# Side-chain swaps in a minibinder against Invasion protein B

Target, Invasion protein B from sulfur-oxidizing symbionts (possibly a single domain): MEKINTMRAIHILKRLRYLSMSFFVAAGLYSTTAVAQQQGEVTVNEGHGDWRVTCNKVTREQAETTQCVMSQTQKRKDSEKVLLGVHVVPTAGGKIAGRIRLPLGVSLKDGVTLRIDDTEPFAALAYRTCLPNGCMVPFQFDSDTVTRLKEGGVLKLSLVSVNNKKFGFAVSLKGFTAANARVKELMGVE

Starting binder, 65 residues: MSLFDLFDKFSREDIVEALRKYKKGEANIFEKGDYILVLPNQIDDDFDPDNDDDVDDFLDRFFGR

Computed backbone of the complex, before any changes:
Amino acid sequence: MEKINTMRAIHILKRLRYLSMSFFVAAGLYSTTAVAQQQGEVTVNEGHGDWRVTCNKVTREQAETTQCVMSQTQKRKDSEKVLLGVHVVPTAGGKIAGRIRLPLGVSLKDGVTLRIDDTEPFAALAYRTCLPNGCMVPFQFDSDTVTRLKEGGVLKLSLVSVNNKKFGFAVSLKGFTAANARVKELMGVE
Amino acid sequence: MSLFDLFDKFSREDIVEALRKYKKGEANIFEKGDYILVLPNQIDDDFDPDNDDDVDDFLDRFFGR
Repeated sequence: MEKINTMRAIHILKRLRYLSMSFFVAAGLYSTTAVAQQQGEVTVNEGHGDWRVTCNKVTREQAETTQCVMSQTQKRKDSEKVLLGVHVVPTAGGKIAGRIRLPLGVSLKDGVTLRIDDTEPFAALAYRTCLPNGCMVPFQFDSDTVTRLKEGGVLKLSLVSVNNKKFGFAVSLKGFTAANARVKELMGVE
Repeated sequence: MSLFDLFDKFSREDIVEALRKYKKGEANIFEKGDYILVLPNQIDDDFDPDNDDDVDDFLDRFFGR
């Protein structure tokens, strides 16, 4: 009987061989595992042009909900390291919210400039925080901007590195309208 | 913020050469002076950087040209 937590008596009757007092202690530990939040069960994963719609089940306060996002990522060709992640959620009134993830080593003071095709820049965004997996840039755009994204071909991102190099990312808008409509349908947003 | 669009700093020839390296699996990050362009991963497997129609479609789709 090496194990303090040996509960062979579980079975039916046999408490005497393994009547470890730790039986009662083990029973008191169940609640901690029950509160562990399980994230990431994928229920939808579909492409719309160059955009991907993903839905996951999320358990919060014993309620199960589905959360959906439309996204695009760009990785280094020679590795799986993500260089750009764009995550977008449609919100009420034809608006969107989301975040951009960019590599470490960026000039925080210069922010990120956005333009659609060859139009004038429509946004200058600030970095919120940098984590080990990248620097995060939140955004919220009104319905007029969303209309321009639906009509545009490419979302161009410009930023500056700590070495004063100017970086450009081209985010395809092919499938943006379809992905936006699909996430609205899945989430019941109007 | 800069008034120059860094996307205009890369010529058609620069982008074709970048696309050739991309198709060989060599790189998708390209430097020209102080400018760095990251090519997107959404490039079809049958894309041919030596086909002018494919390059025209790419430039329209990702550069607005």

The site centered on a target strand, K165–A170, which paired with the binder's second strand around I36 and V38. Binder loops also met target Q72–K77, and the binder's second helix reached target D50 and S172. All structures and outcomes here were computed predictions, not laboratory measurements. Each variant was built on the best design so far, called the parent.

## E31Q + Q42K + F62H + G64N

Binder E31 formed a salt bridge with target K165, Q42 met target D50, Q72 and T73, F62 rested against target A170 and S172, and G64 grazed the target. The computed outcome was negative for binding relative to the parent. N64 reached target D117 and V154, and K42 bonded to the target D50 backbone, but Q31 and H62 made only glancing contact. Reduced packing at binder positions 42 and 62 may have contributed.

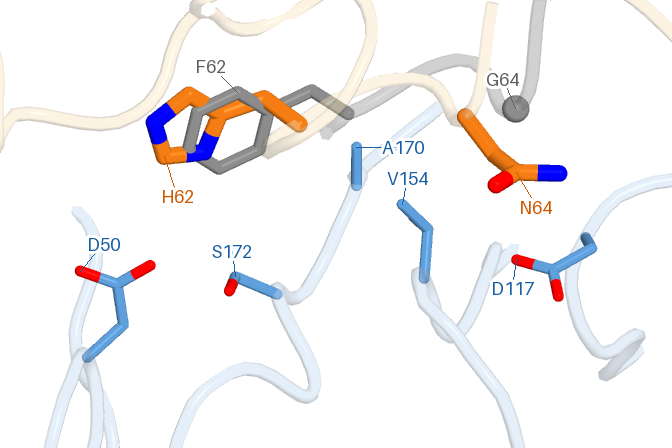
F62H and G64N near target D50, D117, V154, A170 and S172, with old side chains gray, new ones orange and target residues blue. The close-ups each come from a single predicted structure, whose polar contacts are dashed; the discussion ignores those that don't recur across predictions.

## S2F + K21A + E26L

Binder S2 brushed target K166, while K21 and E26 had no lasting contacts. Predicted affinity declined. F2 lay against target V160 and hydrogen-bonded through its backbone to target T113, while binder D5 lost its salt bridge to target K156. A21 and L26 stayed off the interface, and no single cause could be assigned.

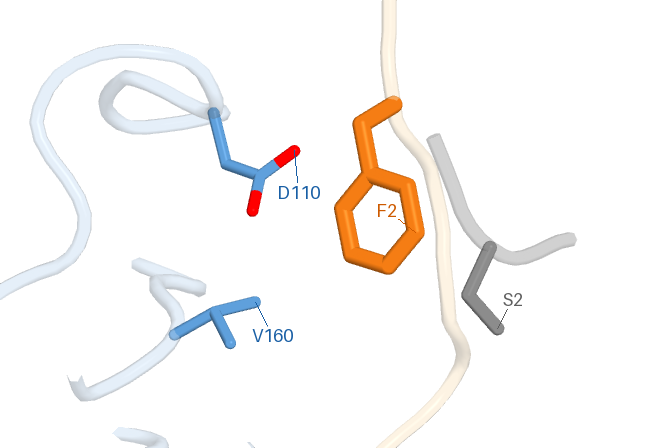
S2F near target D110 and V160, with the old binder laid onto the new pose.

## Y22H + V38W

Binder Y22 leaned on target K77, and V38 paired with the target G168 backbone while touching target F169. With these swaps, the binder was predicted to underperform the parent by a wide margin. No reliable binding arrangement emerged. Tryptophan may have been too bulky for the closely paired strands.

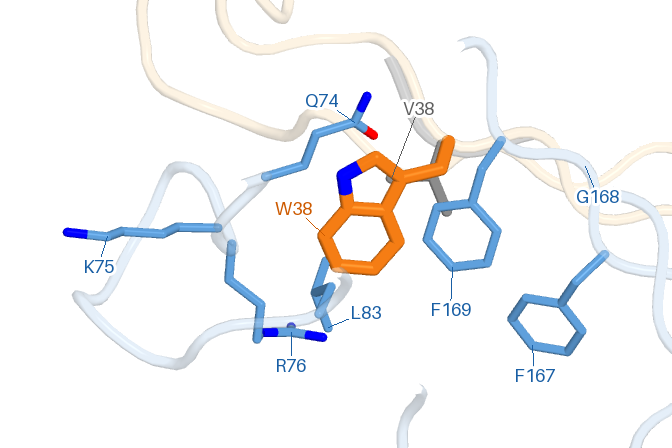
V38W laid onto the earlier design's pose, among target Q74–R76, L83 and F167–F169.

## L6H + A27L + I29L + P40R

Binder L6 covered target K166–G168, A27 skimmed target K77, I29 sat against target R76 and L83, and P40 met target Q74. The variant was expected to lose much of its affinity. Its placement was uncertain. Plausible causes included a polar histidine replacing hydrophobic packing and an arginine introduced near the target's basic K75–K77 stretch.

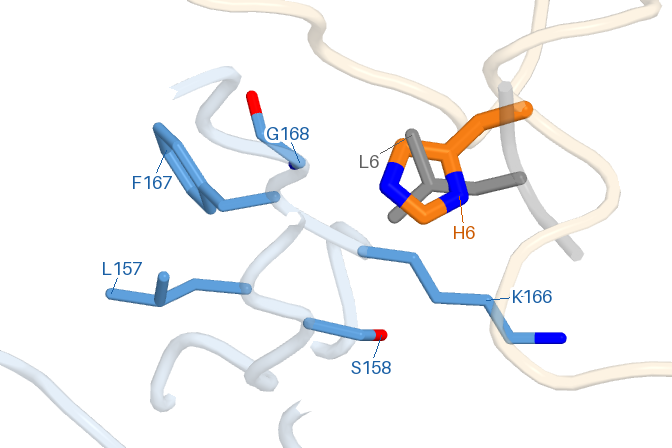
L6H beside target L157, S158 and K166–G168.

## E31A + L37F

These swaps replaced binder E31, the salt-bridge partner of target K165, and L37, which lightly touched target G168. Modelled association was on par with the parent, which was retained. A31 made no contact, while F37 settled against target G168 and A170. Either the bridge mattered little or the new packing offset its loss.

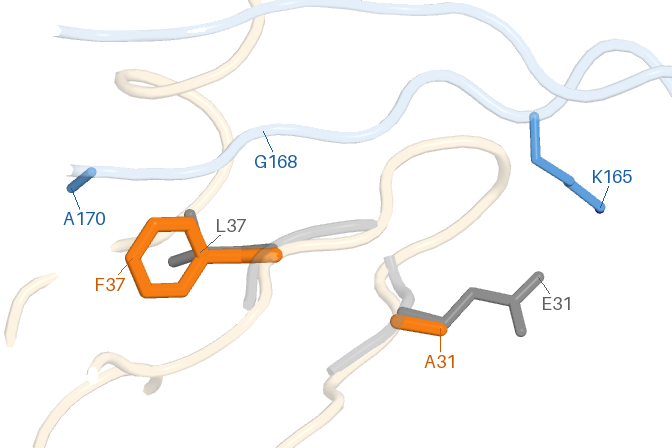
L37F and E31A near target K165, G168 and A170.

## L37Q + G64N

Binder L37 lay at the edge of target G168, and G64 grazed target D118 and V154. The computed outcome was strongly negative for binding. The complex could not be modelled with confidence. Since phenylalanine had been tolerated at binder position 37, this strand position may need a hydrophobic side chain, although G64N could share responsibility.

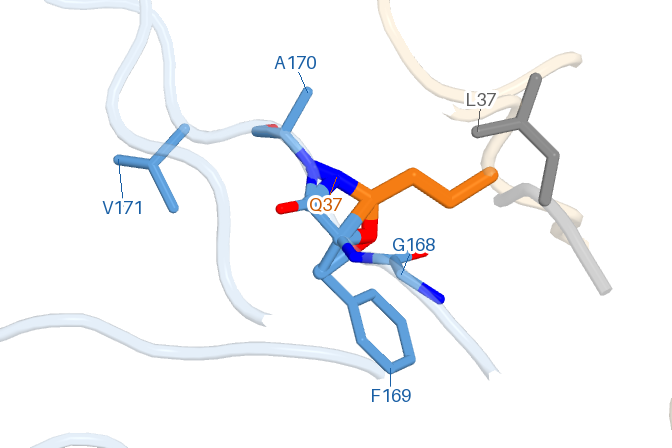
L37Q beside target G168–V171.

## N28D + Y35H

Binder N28 hydrogen-bonded to the backbone of target K75 and K77 and nestled against target R76 and K77; binder Y35 lay along target K166. Predicted affinity fell sharply. No dependable pose was found. Aspartate lacks asparagine's hydrogen-bond donor, which may have mattered more than gaining a negative charge beside basic residues.

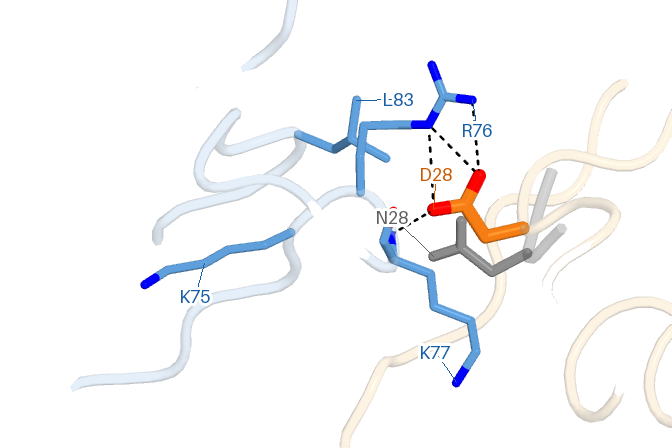
N28D near target K75–K77 and L83.

## F7W + D14E + F62Y + G64R

Binder F7 touched target K156 and G168–A170, F62 touched target A170 and S172, G64 made only fleeting contact, and D14 made none. The variant was predicted to outbind the parent and replaced it, carrying all these swaps forward. W7 kept the same partners, Y62 lay against target V154 and A170, and R64 skimmed target D118, to which binder R65 gained a backbone hydrogen bond. The larger aromatics may have covered this surface better. Binder D5 again lost its bridge to target K156, so that loss did not preclude improvement.

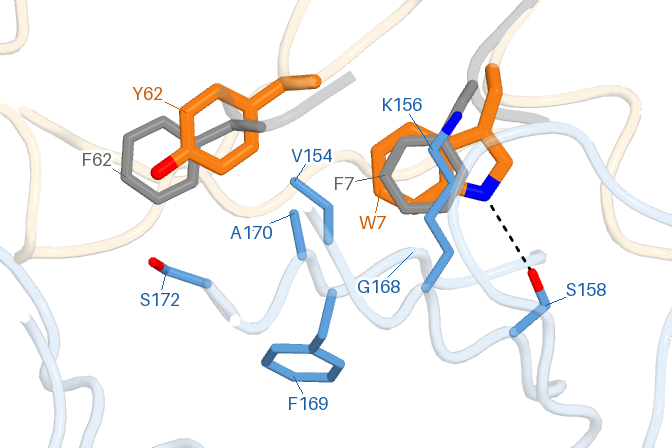
F7W and F62Y among target V154, K156, S158, G168–A170 and S172.

## Y22F + A27V + N28D + E31R

Binder Y22, A27 and N28 all faced the target's K75–K77 stretch, and E31 paired with target K165. The variant was expected to lose considerable affinity. F22 still touched target K77, but V27 and R31 had no stable partners. D28 traded its backbone bonds for a salt bridge with target R76, and binder I29 left target R76 and L83. The bridge apparently could not make up for the loosened loop, and R31 may also have been repelled by target K165.

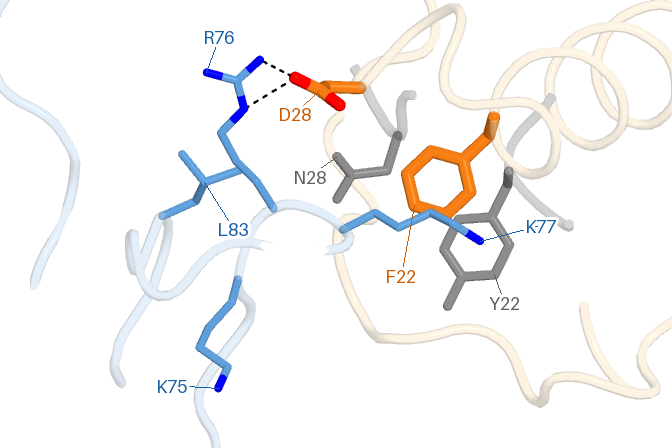
N28D and Y22F near target K75–K77 and L83.

## Y35Q + P40A + R61D + Y62S

Binder Y35 rested on target K166, P40 brushed target Q74 and A170, R61 bonded to target D50 and S172, and Y62 covered target V154 and A170. Modelled association was heavily disfavored relative to the parent. The binder's position was unresolved. Removing both aromatic rings and placing a negative charge beside target D50 probably undermined several parts of the interface together.

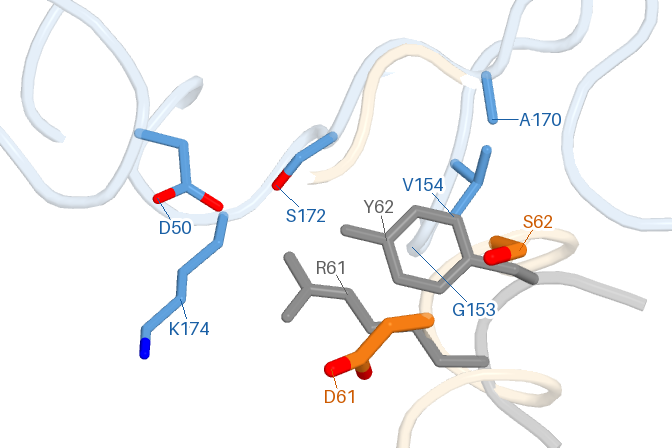
R61D and Y62S laid onto the earlier design's pose, near target D50, G153, V154, A170, S172 and K174.

## N41R + Q42F

Binder N41 and Q42 hydrogen-bonded to the backbone of target K75 and T73, respectively, and fitted against neighboring residues. The computed effect on binding was large and negative. Both bonds disappeared: R41 only skimmed target K75–K77, and F42 only brushed target D50. This patch seemed to suit neutral polar side chains better than a long cation and an aromatic ring.

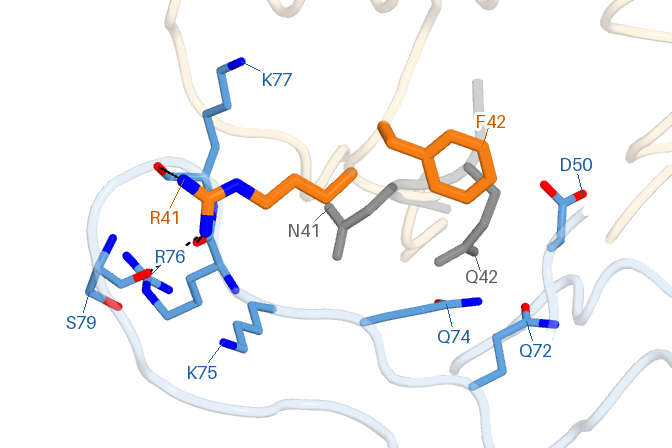
N41R and Q42F among target D50, Q72, Q74–K77 and S79.

## S2F + N41S + F47L

Binder S2 and F47 had no persistent contacts, while N41 touched target Q74 and bonded to the target K75 backbone. Predicted affinity improved, and this variant became the parent. F2 spread across target D110 and S158–V160, with a backbone bond to target T113. S41 preserved the bond to target K75, and L47 stayed clear. Added N-terminal packing may have helped, but S2F had also appeared in a weaker-ranked variant, so its value could depend on context.

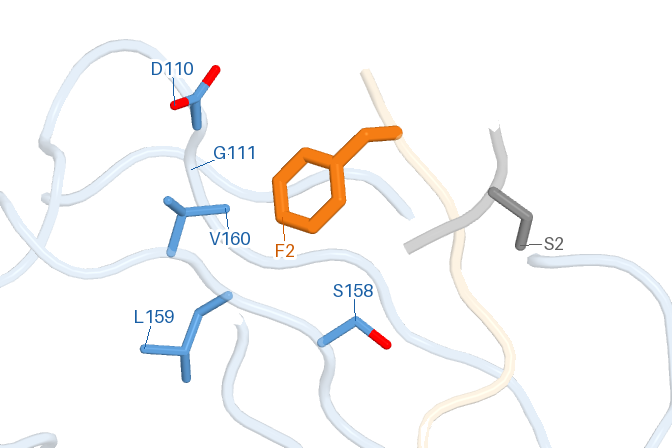
S2F near target D110, G111 and S158–V160, with the old binder laid onto the new pose.

## F2Y + L3S + N28T + E31D

Binder F2 lay on target D110 and S158–V160, L3 on target R115 and P121, N28 held target K75–K77, and E31 paired with target K165. The binder was predicted to fall far short of the parent. Y2 kept only its backbone bond, S3 lost target R115, and T28 lost the bond to target K75. D31 retained the salt bridge, though binder D34 lost its own. A more polar N-terminus and a weaker loop grip were both plausible causes.

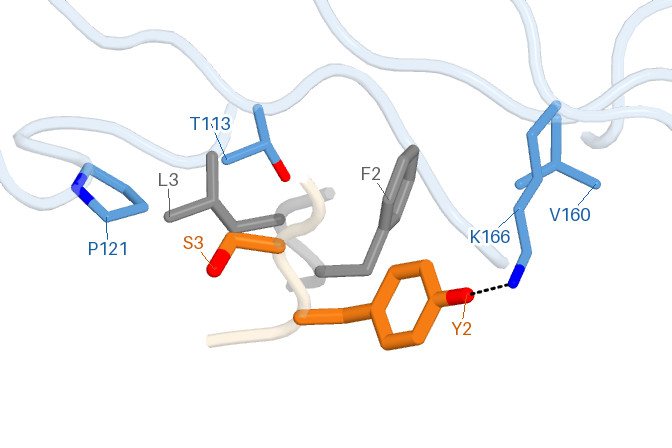
F2Y and L3S near target T113, P121, V160 and K166, with the old binder laid onto the new pose.

## A27E + N28L + Y35F

Binder A27 grazed target K77, N28 bonded to the target backbone there, and Y35 lay along target K166. A large loss of affinity was expected. F35 kept its contact and E27 gained a salt bridge to target R76, but L28 disengaged and binder I29 again left target R76 and L83. Every variant replacing N28 had fared much worse, suggesting that its amide anchored this loop, although none changed it alone.

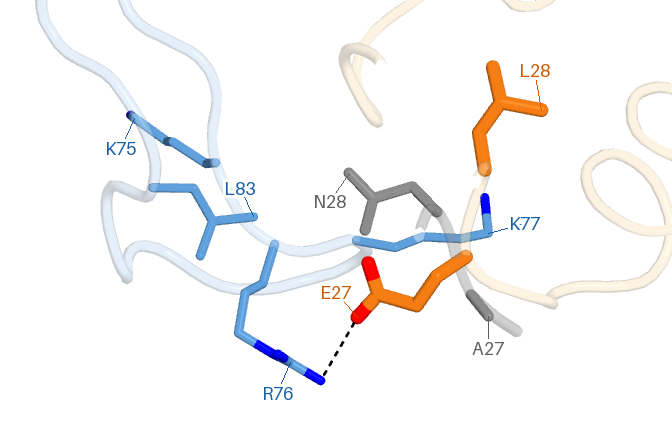
N28L and A27E near target K75–K77 and L83.

## L6V + F63E

In the parent, binder L6 touched target G168, and F63 had no stable contact. Modelled association was favored over the parent, and both swaps were kept. V6 met target F167 as well as G168, while E63 only brushed target K156. Binder L3 and F4 gave up some packing but gained backbone hydrogen bonds to target R115. The smaller valine may have let the N-terminal segment settle differently, though its effect was not separated from that of F63E.

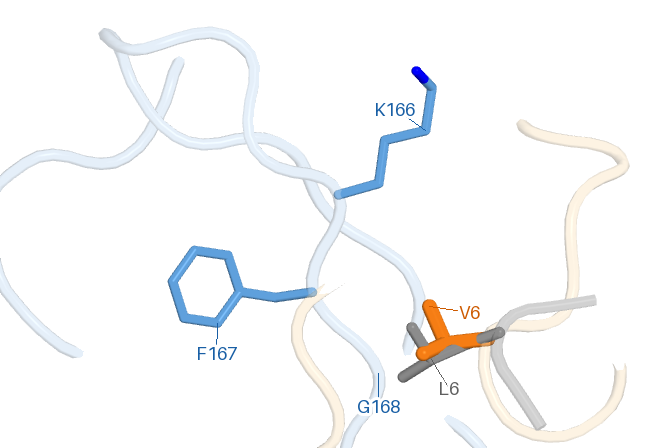
L6V beside target K166–G168.

## The best design and the target's preferences

The best design carried S2F + L6V + F7W + D14E + N41S + F47L + F62Y + F63E + G64R. It was predicted to bind far better than the start, with a confidently modelled interface.

Final binder: MFLFDVWDKFSREEIVEALRKYKKGEANIFEKGDYILVLPSQIDDDLDPDNDDDVDDFLDRYERR

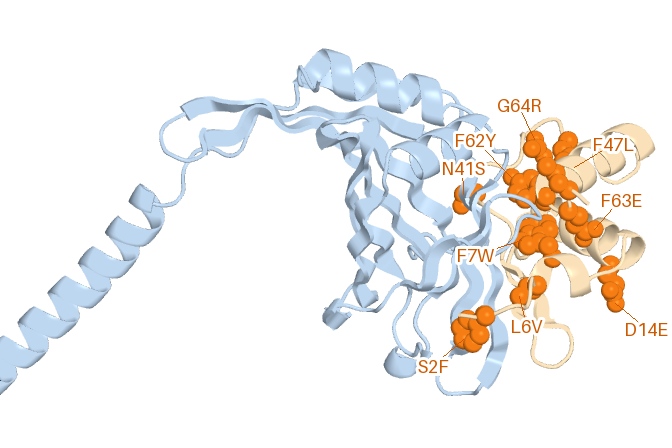
The whole final complex, with the target pale blue, the binder pale orange and side chains differing from the start as orange spheres.

The predictions favored keeping the backbone pairing of binder D34, I36 and V38 with target K166 and G168, with an aromatic at binder position 35, a hydrophobic residue at 37 and a compact one at 38. Around this core, they favored nonpolar coverage: binder F2 on target S158–V160, V6 on target F167 and G168, W7 on target K156 and A170, and Y62 on target V154 and A170.

Along target Q72–K77, the predictions favored neutral hydrogen-bonding side chains, namely binder N28, S41 and Q42, with I29 against target R76 and L83. In the final model, binder R61 and R64 complemented target D50 and D117, while binder E31 and D34 complemented target K165.

Although no swap was tested alone, the predictions argued against replacing binder N28, adding bulk at binder positions 38, 41 or 42, reversing charges at salt bridges, or trading the target's backbone hydrogen bonds for a new salt bridge to its R76.